A protein surface built from helices poses an awkward chemical problem. Greasy side chains sit right beside charged ones, so a binder has to cover the first kind without burying the second unpaired. The target here is a bacterial HEPN domain protein with just such a surface, and the binder is a nanobody. Every structure and outcome below comes from computation, and none has been measured in the lab.

The target sequence: MADIKLVKEWFQYASNDLIIAQHAINDVYPKLLEIACYHCQQSAEKSLKGYLFFKDIEPPKKHDLRLLNSLCLELDKAFEVIRPYCADLTGYGVLTRYPNELDVDEAITKSVLDKAKQVYDFCLMKVSIVEIEMAEKENE

The starting nanobody: QVQLQESGGGLVQAGGSLRLSCAASGSNVKNQIMGWYRQAPGKQREFVAISFLSYREYAGSVKGRFTISRDNAKNTVYLQMNSLEPEDTAVYYCNVLMDMKYYWGQGTQVTVSA

Backbone model:
Amino acid sequence: MADIKLVKEWFQYASNDLIIAQHAINDVYPKLLEIACYHCQQSAEKSLKGYLFFKDIEPPKKHDLRLLNSLCLELDKAFEVIRPYCADLTGYGVLTRYPNELDVDEAITKSVLDKAKQVYDFCLMKVSIVEIEMAEKENE
Amino acid sequence: QVQLQESGGGLVQAGGSLRLSCAASGSNVKNQIMGWYRQAPGKQREFVAISFLSYREYAGSVKGRFTISRDNAKNTVYLQMNSLEPEDTAVYYCNVLMDMKYYWGQGTQVTVSA
């Protein structure tokens, strides 16, 4: 039986990464576009791992989003829809000590953020925690 | 904030058809997860259909009879319901998942008579 509190914590951390990415694009000068992309990858990673924990599968200690998505696909073919997003995001999971020559601009970074948000929302929808919260809001 | 308004419900005889509409205002829902749910008297709300990009998913009890679709120009999602049965009688709700929160419409009543 999945530990719903642990699953909610994974999605909380994933949402924190999206908040930081948005801030790095909108509210910091000079814009921290590579760091925003890194946090976008981190959010997607945590979202996929949160889903695996919900299914009582301990995710591997890996950052490869293609691998994580393939594990989710074994459980639910619907994860095919986000496979292109996982492929696009997975390369941003590394920050190095040397200047990063990633060629990202603001438009690319905003697209990366949008993809990360969609991965997050998709995984959350599959976990069904939101349905419990919606029932409680309906009774207000 | 996004607001959802369902319409198209009503009374129909078994075997008939209805088309529900869910018009969104306040935000563009083109790239958002949207769905239809229903709640019969004395029962819990249950999943009916979900639309996200090219992905469509249906509850087993409605697969083959119901179709979810979108008109992004009108910021609207539809549920075409064919071959209706008395067991389909419920209040039908539209929702959207936006910024990690679900937003719900007020619901529209569908009643299928024998």
């Amino acid at each position: 039986m999945a530990d719903i509190k642990l699953v909610k914590e994974w999605f909380q951390y994933a949402s924190n990464d999206l908040i930081i990415a948005q801030h790095a694009i909108n509210d910091v000068y000079p814009k921290l576009l590579e760091i925003a992309c890194y946090h976008c990858q981190q959010s997607a990673e945590k979202s996929l791992k949160g889903y695996l924990f919900f299914k009582d599968i301990e995710p591997p200690k890996k950052h490869d989003l293609r691998l994580l998505n393939s594990l989710c696909l074994e459980l639910d073919k619907a994860f095919e829809v986000i496979r292109p997003y996982c492929a696009d995001l997975t390369g941003y999971g590394v920050l190095t000590r040397y200047p990063n020559e990633l060629d990202v601009d603001e438009a690319i970074t905003k697209s990366v953020l949008d993809k990360a948000k969609q991965v997050y929302d998709f995984c959350l929808m599959k976990v069904s925690i939101v349905e419990i919260e919606m029932a409680e809001k309906e009774n207000e | 904030q996004v607001q959802l308004q369902e319409s198209g419900g009503g009374l129909v005889q078994a075997g008939g058809s209805l088309r529900l509409s869910c018009a969104a205002s306040g935000s563009n829902v083109k790239n958002q997860i949207m769905g239809w749910y229903r709640q019969a008297p004395g029962k819990q709300r249950e999943f009916v259909a979900i639309s996200f990009l090219s992905y469509r998913e249906y509850a087993g009890s409605v697969k083959g009879r119901f179709t979810i679709s979108r008109d992004n120009a009108k910021n609207t999602v539809y549920l075409q319901m064919n071959s209706l049965e008395p067991e389909d009688t419920a209040v039908y709700y539209c929702n959207v998942l936006m910024d990690m929160k679900y937003y719900w419409g007020q619901g529209t009543q569908v009643t299928v008579s024998a």

Numbering runs straight along each chain, with no antibody scheme. Mutations are always in the binder, and each mutant is compared with its parent, the best design so far.

The starting nanobody cannot be placed reliably on the target, so Y55, in its CDR2 loop, has no known partner. Does Y55->F strengthen the predicted hold on the target? No, modelled binding gets weaker. The ring loses its hydroxyl, but with the mutant's position just as uncertain, no contact explains the result.

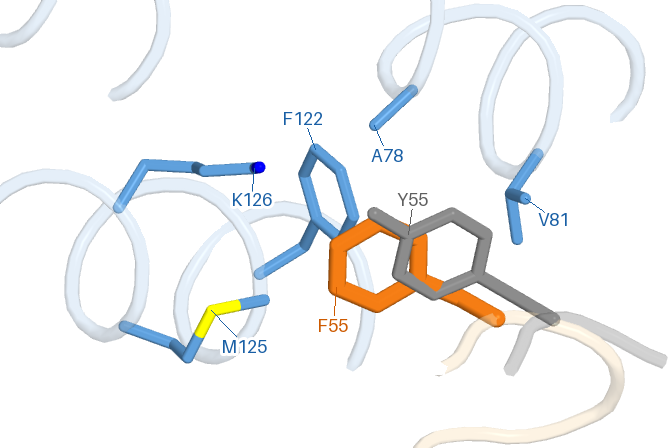
Y55->F with target residues A78, V81, F122, M125 and K126, showing the old side chain in gray, the new one in orange and the target in blue. Only one of the repeated predictions is pictured each time, with dashes for its possible hydrogen bonds; a bond that most other predictions lack is treated as absent in the text.

D99, in CDR3, also has no assignable contacts. What happens to predicted affinity when D99->V is introduced? It falls. Valine replaces a negative charge with a small greasy branch, and the complex remains too ill-defined to say why that hurts.

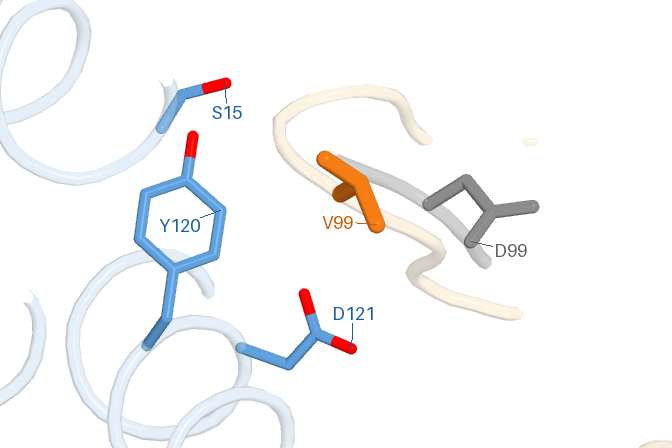
D99->V with target residues S15, Y120 and D121.

N31 in CDR1, Y55 in CDR2 and Y102 in CDR3 all lack dependable partners. Does N31->Q + Y55->W + Y102->W strengthen computed binding? No, the prediction is weaker. All three side chains grow without settling the nanobody onto the target, and none can be blamed individually.

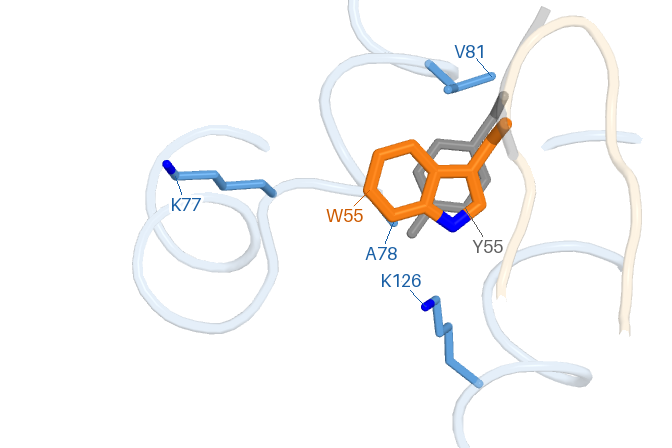
Y55->W with target residues K77, A78, V81 and K126.

What L53 touches from CDR2 is likewise unclear. Does L53->I tighten the modelled grip? No, predicted binding weakens. Isoleucine is as greasy as leucine and branches closer to the backbone, but there is no trustworthy interface in which to judge that shape.

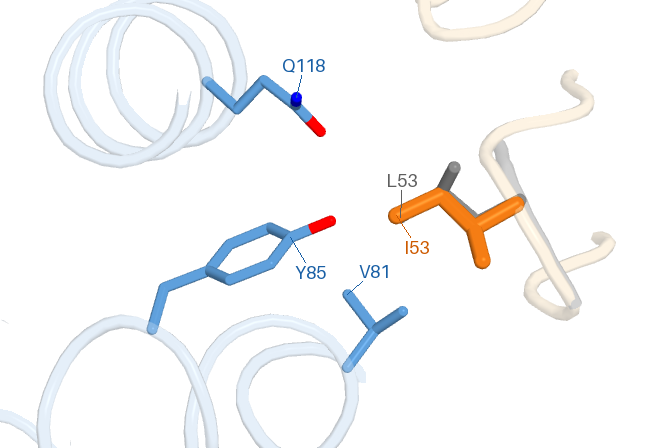
L53->I with target residues V81, Y85 and Q118.

I33 in CDR1 and M100 in CDR3 have, like Y55, no established contacts. What happens to expected affinity with I33->T + Y55->W + M100->Y? It drops. A small polar residue and two large rings arrive together, the placement stays uncertain, and their effects cannot be separated.

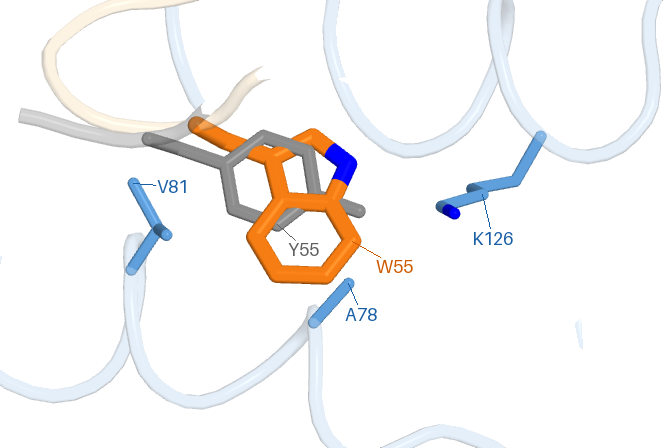
Y55->W with target residues A78, V81 and K126.

With the partners of Y55 still unknown, does Y55->E strengthen predicted binding? No, it gets weaker. Exchanging the ring for an acid leaves the complex unresolved, so this says little about the chemistry the position needs.

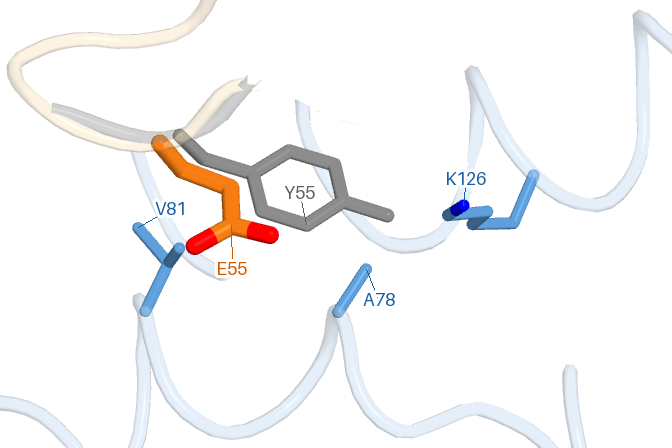
Y55->E with target residues A78, V81 and K126.

Q32, in CDR1, has no identifiable partner either. Does Q32->R improve the computed hold? Yes, predicted binding becomes far stronger. The nanobody now takes a definite position, with R32 forming a salt bridge to the target's D114. A long, positive side chain meeting an exposed acid plausibly fixes the loop in a way neutral glutamine could not. This mutant becomes the parent.

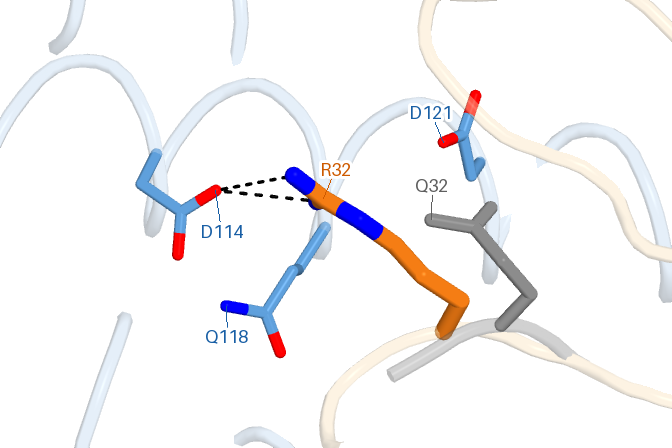
Q32->R with target residues D114, Q118 and D121.

In this parent, Y102 only grazes the target's M125 and S128. What happens to predicted affinity when Y102->R goes in? It falls. The arginine makes no lasting contact with the target. A flexible, charged chain is probably a poor substitute for a ring beside methionine.

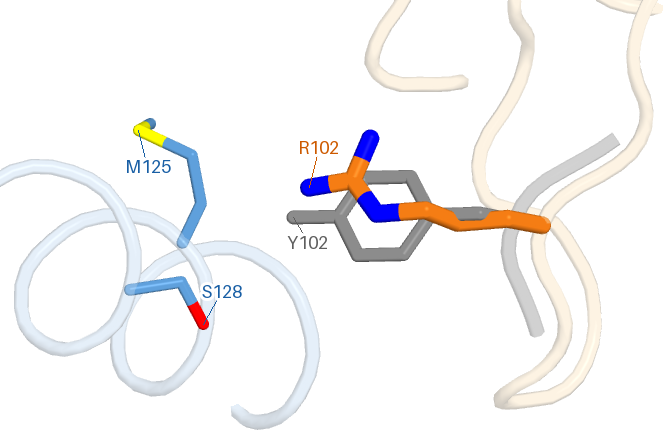
Y102->R with target residues M125 and S128.

N31 brushes against the target's Y85, D114 and Q118. Does N31->Y strengthen modelled binding? No, the prediction gets weaker. The tyrosine does rest against Q118, so the contacts don't explain the loss. Added contact need not mean a better interface.

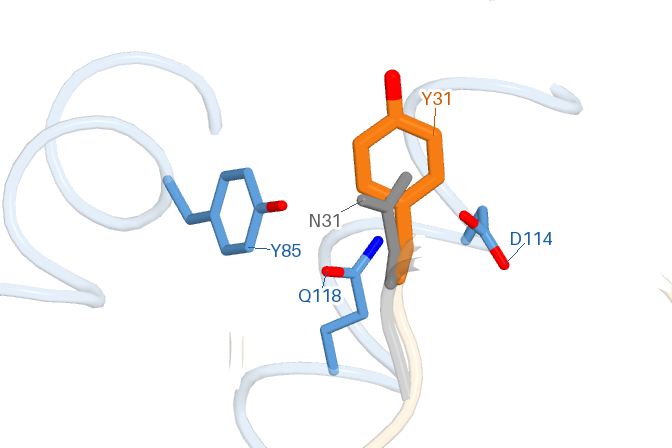
N31->Y with target residues Y85, D114 and Q118.

I50, at the start of CDR2, lies against the target's M125. Does I50->R strengthen the predicted hold? Yes, computed binding improves. R50 keeps the M125 contact and adds a salt bridge to the target's E131. The binder's framework joins in too, with Y37 hydrogen bonding to E131 and Q44 both touching and hydrogen bonding to E138. Arginine probably suits this spot because its hydrocarbon stem can cover methionine while its tip reaches polar surroundings. The mutation is carried forward.

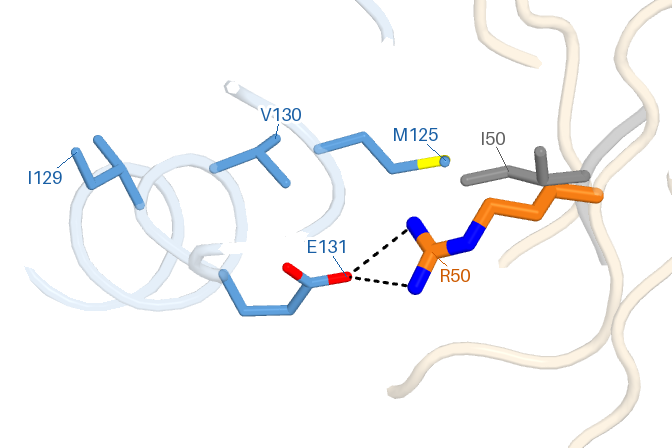
I50->R with target residues M125, I129, V130 and E131.

Y55 now sits against the target's A78, V81, M125 and K126, and hydrogen bonds to K126. What does Y55->F do to predicted affinity in this parent? It lowers it. Phenylalanine keeps the packing but loses the hydrogen bond, and the binder's Q44 no longer packs against E138. A likely reading is that a large ring reaching the lysine does better with a polar tip.

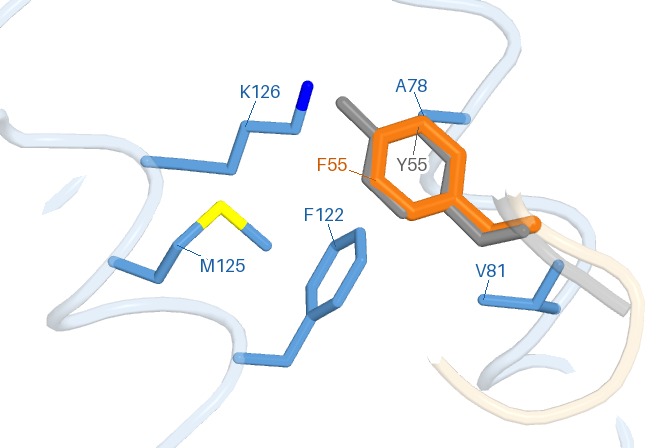
Y55->F with target residues A78, V81, F122, M125 and K126.

L53 rests on the target's V81 and Y85. Does L53->A strengthen computed binding? No, predicted binding is far weaker. Alanine makes no stable contact, and the losses spread: the binder's Q44 gives up its hydrogen bond to E138, and its W104 comes away from M134. Leucine's reach onto this greasy patch seems to help seat the whole nanobody.

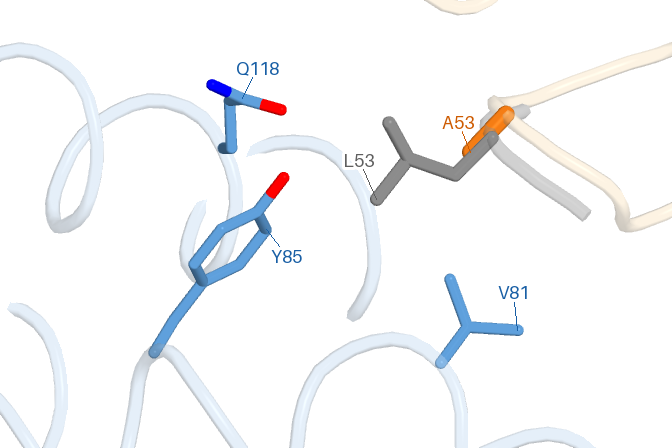
L53->A with target residues V81, Y85 and Q118.

Y102 now leans on the target's V130. Does Y102->F firm up the modelled grip? No, predicted binding weakens. Phenylalanine touches I129 as well as V130, so the contacts offer no clear explanation. The hydroxyl may simply be more comfortable at a partly exposed edge.

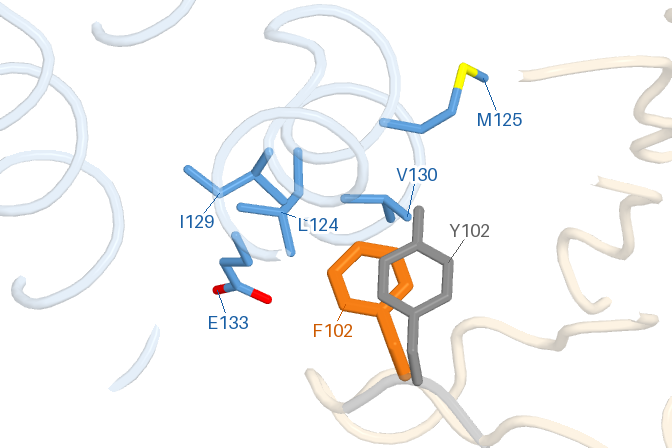
Y102->F with target residues L124, M125, I129, V130 and E133.

F52, in CDR2, nestles against the target's V81, Q118 and F122. What happens to predicted affinity with F52->Y? It rises. Tyrosine keeps those contacts and adds a hydrogen bond to Q118. In CDR3, L97 gains contact with the target's M125, and the backbones of D99 and M100 hydrogen bond to D121, although Q44 loses its bond to E138. The hydroxyl probably pays because it finds a polar partner without costing the ring its packing. This is the new parent.

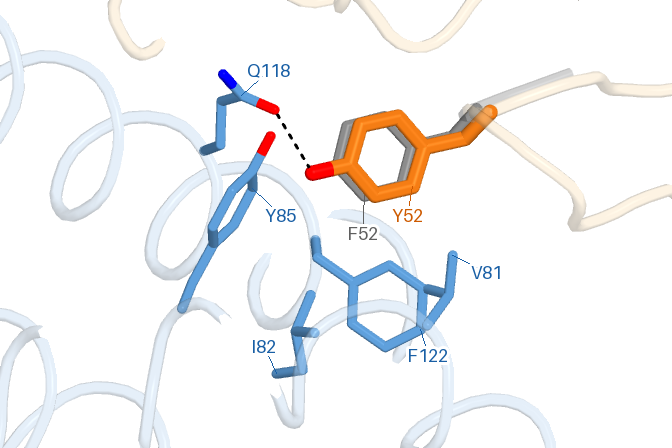
F52->Y with target residues V81, I82, Y85, Q118 and F122.

L97 touches the target's D121, L124 and M125. Does L97->I strengthen predicted binding? No, it stays about the same. Isoleucine keeps D121 and M125 and lets go of L124, suggesting that either greasy shape will serve. The parent is unchanged.

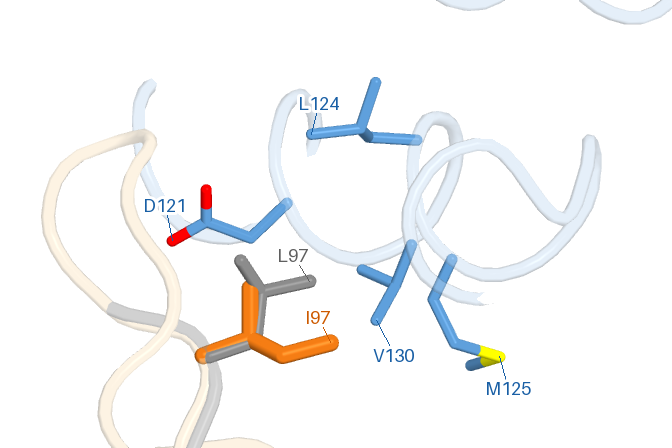
L97->I with target residues D121, L124, M125 and V130.

Y55 covers the target's A78, V81 and K126, hydrogen bonding to the last, while L97 meets D121, L124 and M125. M100 lies on the target's S15, L18 and Y120, with its backbone bonded to D121. Does Y55->L + L97->I + M100->G strengthen the computed hold? Yes, predicted binding improves, and all three mutations are carried forward.

L55 keeps A78 and V81, I97 keeps D121 and M125, and G100 retains only the backbone bond. The binder's R50 loses its salt bridge and sits near the target's positive K126, while the binder's E57 approaches the negative D76. These changes hardly look like a gain, so the contacts don't account for it. L97->I was neutral alone, which points toward the other two mutations or the combination. Perhaps leucine fits the greasy patch without crowding the lysine, or glycine lets CDR3 settle, but neither is tested separately.

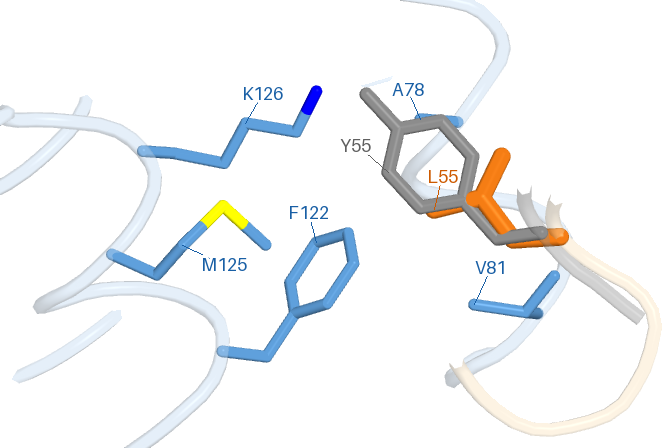
Y55->L with target residues A78, V81, F122, M125 and K126.

R50 lies on the target's M125 near K126, G100 bonds to D121 through its backbone, and Y102 touches V130. What happens to predicted affinity with R50->I + G100->A + Y102->M? It falls sharply. I50 still meets M125, A100 keeps the backbone bond and touches Y120, and M102 meets I132 instead of V130. The nanobody shifts, and its Y37 loses both packing and hydrogen bonding with the target's E131. That displacement may be the cost, though it cannot be pinned on any one mutation.

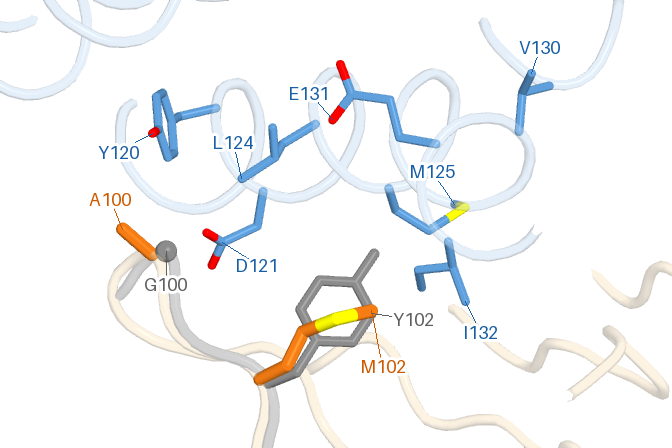
G100->A + Y102->M with target residues Y120, D121, L124, M125, V130, E131 and I132.

R50 in the parent still rests on M125, close to the like charge of K126. Does R50->L strengthen modelled binding? No, the prediction is weaker. Leucine keeps M125 and removes the charge conflict, and the binder's L55 gains contact with the target's F122, so the contacts leave this result unexplained. Arginine is preferred even without its salt bridge, perhaps for its length or for a looser attraction to nearby acids.

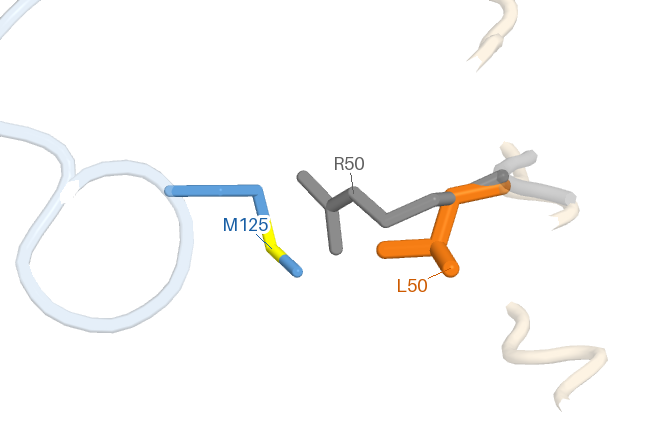
R50->L with target residue M125.

The best design overall carries Q32->R + I50->R + F52->Y + Y55->L + L97->I + M100->G. It has a confidently modelled interface and is predicted to bind far better than the start.

Its sequence: QVQLQESGGGLVQAGGSLRLSCAASGSNVKNRIMGWYRQAPGKQREFVARSYLSLREYAGSVKGRFTISRDNAKNTVYLQMNSLEPEDTAVYYCNVIMDGKYYWGQGTQVTVSA

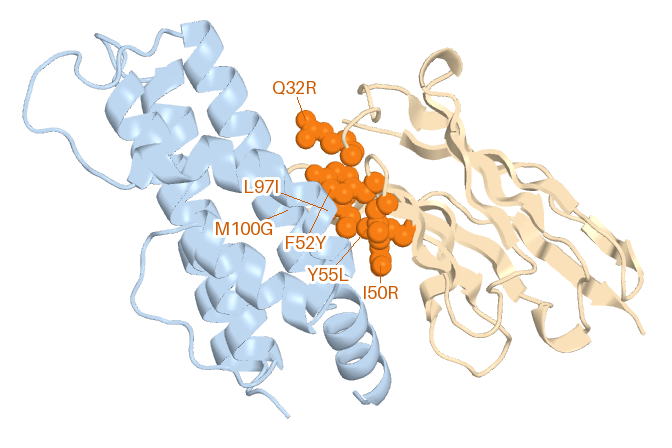
The final complex, with the target in pale blue, the binder in pale orange and the side chains that differ from the start as orange spheres.

So what does this target want? The predictions favor a greasy core held in place by polar partners. The clearest of these is arginine at binder position 32, paired with the target's D114. In the core, they favor tyrosine at 52, covering V81 and F122 while bonding to Q118, and leucine at 53 against Y85. Position 50 does best with arginine, lying along M125.

The binder's I33 packs against D121, F122 and M125, and either leucine or isoleucine serves at 97. Leucine at 55 and glycine at 100 are supported only as part of a combination. The backbone at 99 and 100 bonds to the target's D121, and the binder's acids D99 and E57 pair with K117 and K126. Further along, the binder's Y102 covers V130, and its framework residues Y37, Q44 and R45 meet E131, A135 and M134 respectively.

The predictions argue against shrinking position 53, putting a tyrosine at 31, swapping the tyrosines at 55 or 102 for phenylalanine, placing arginine at 102, or making 50 purely greasy. They also caution against judging a mutation by its contacts alone, since extra packing or the removal of a like-charge neighbour can still come with weaker computed binding.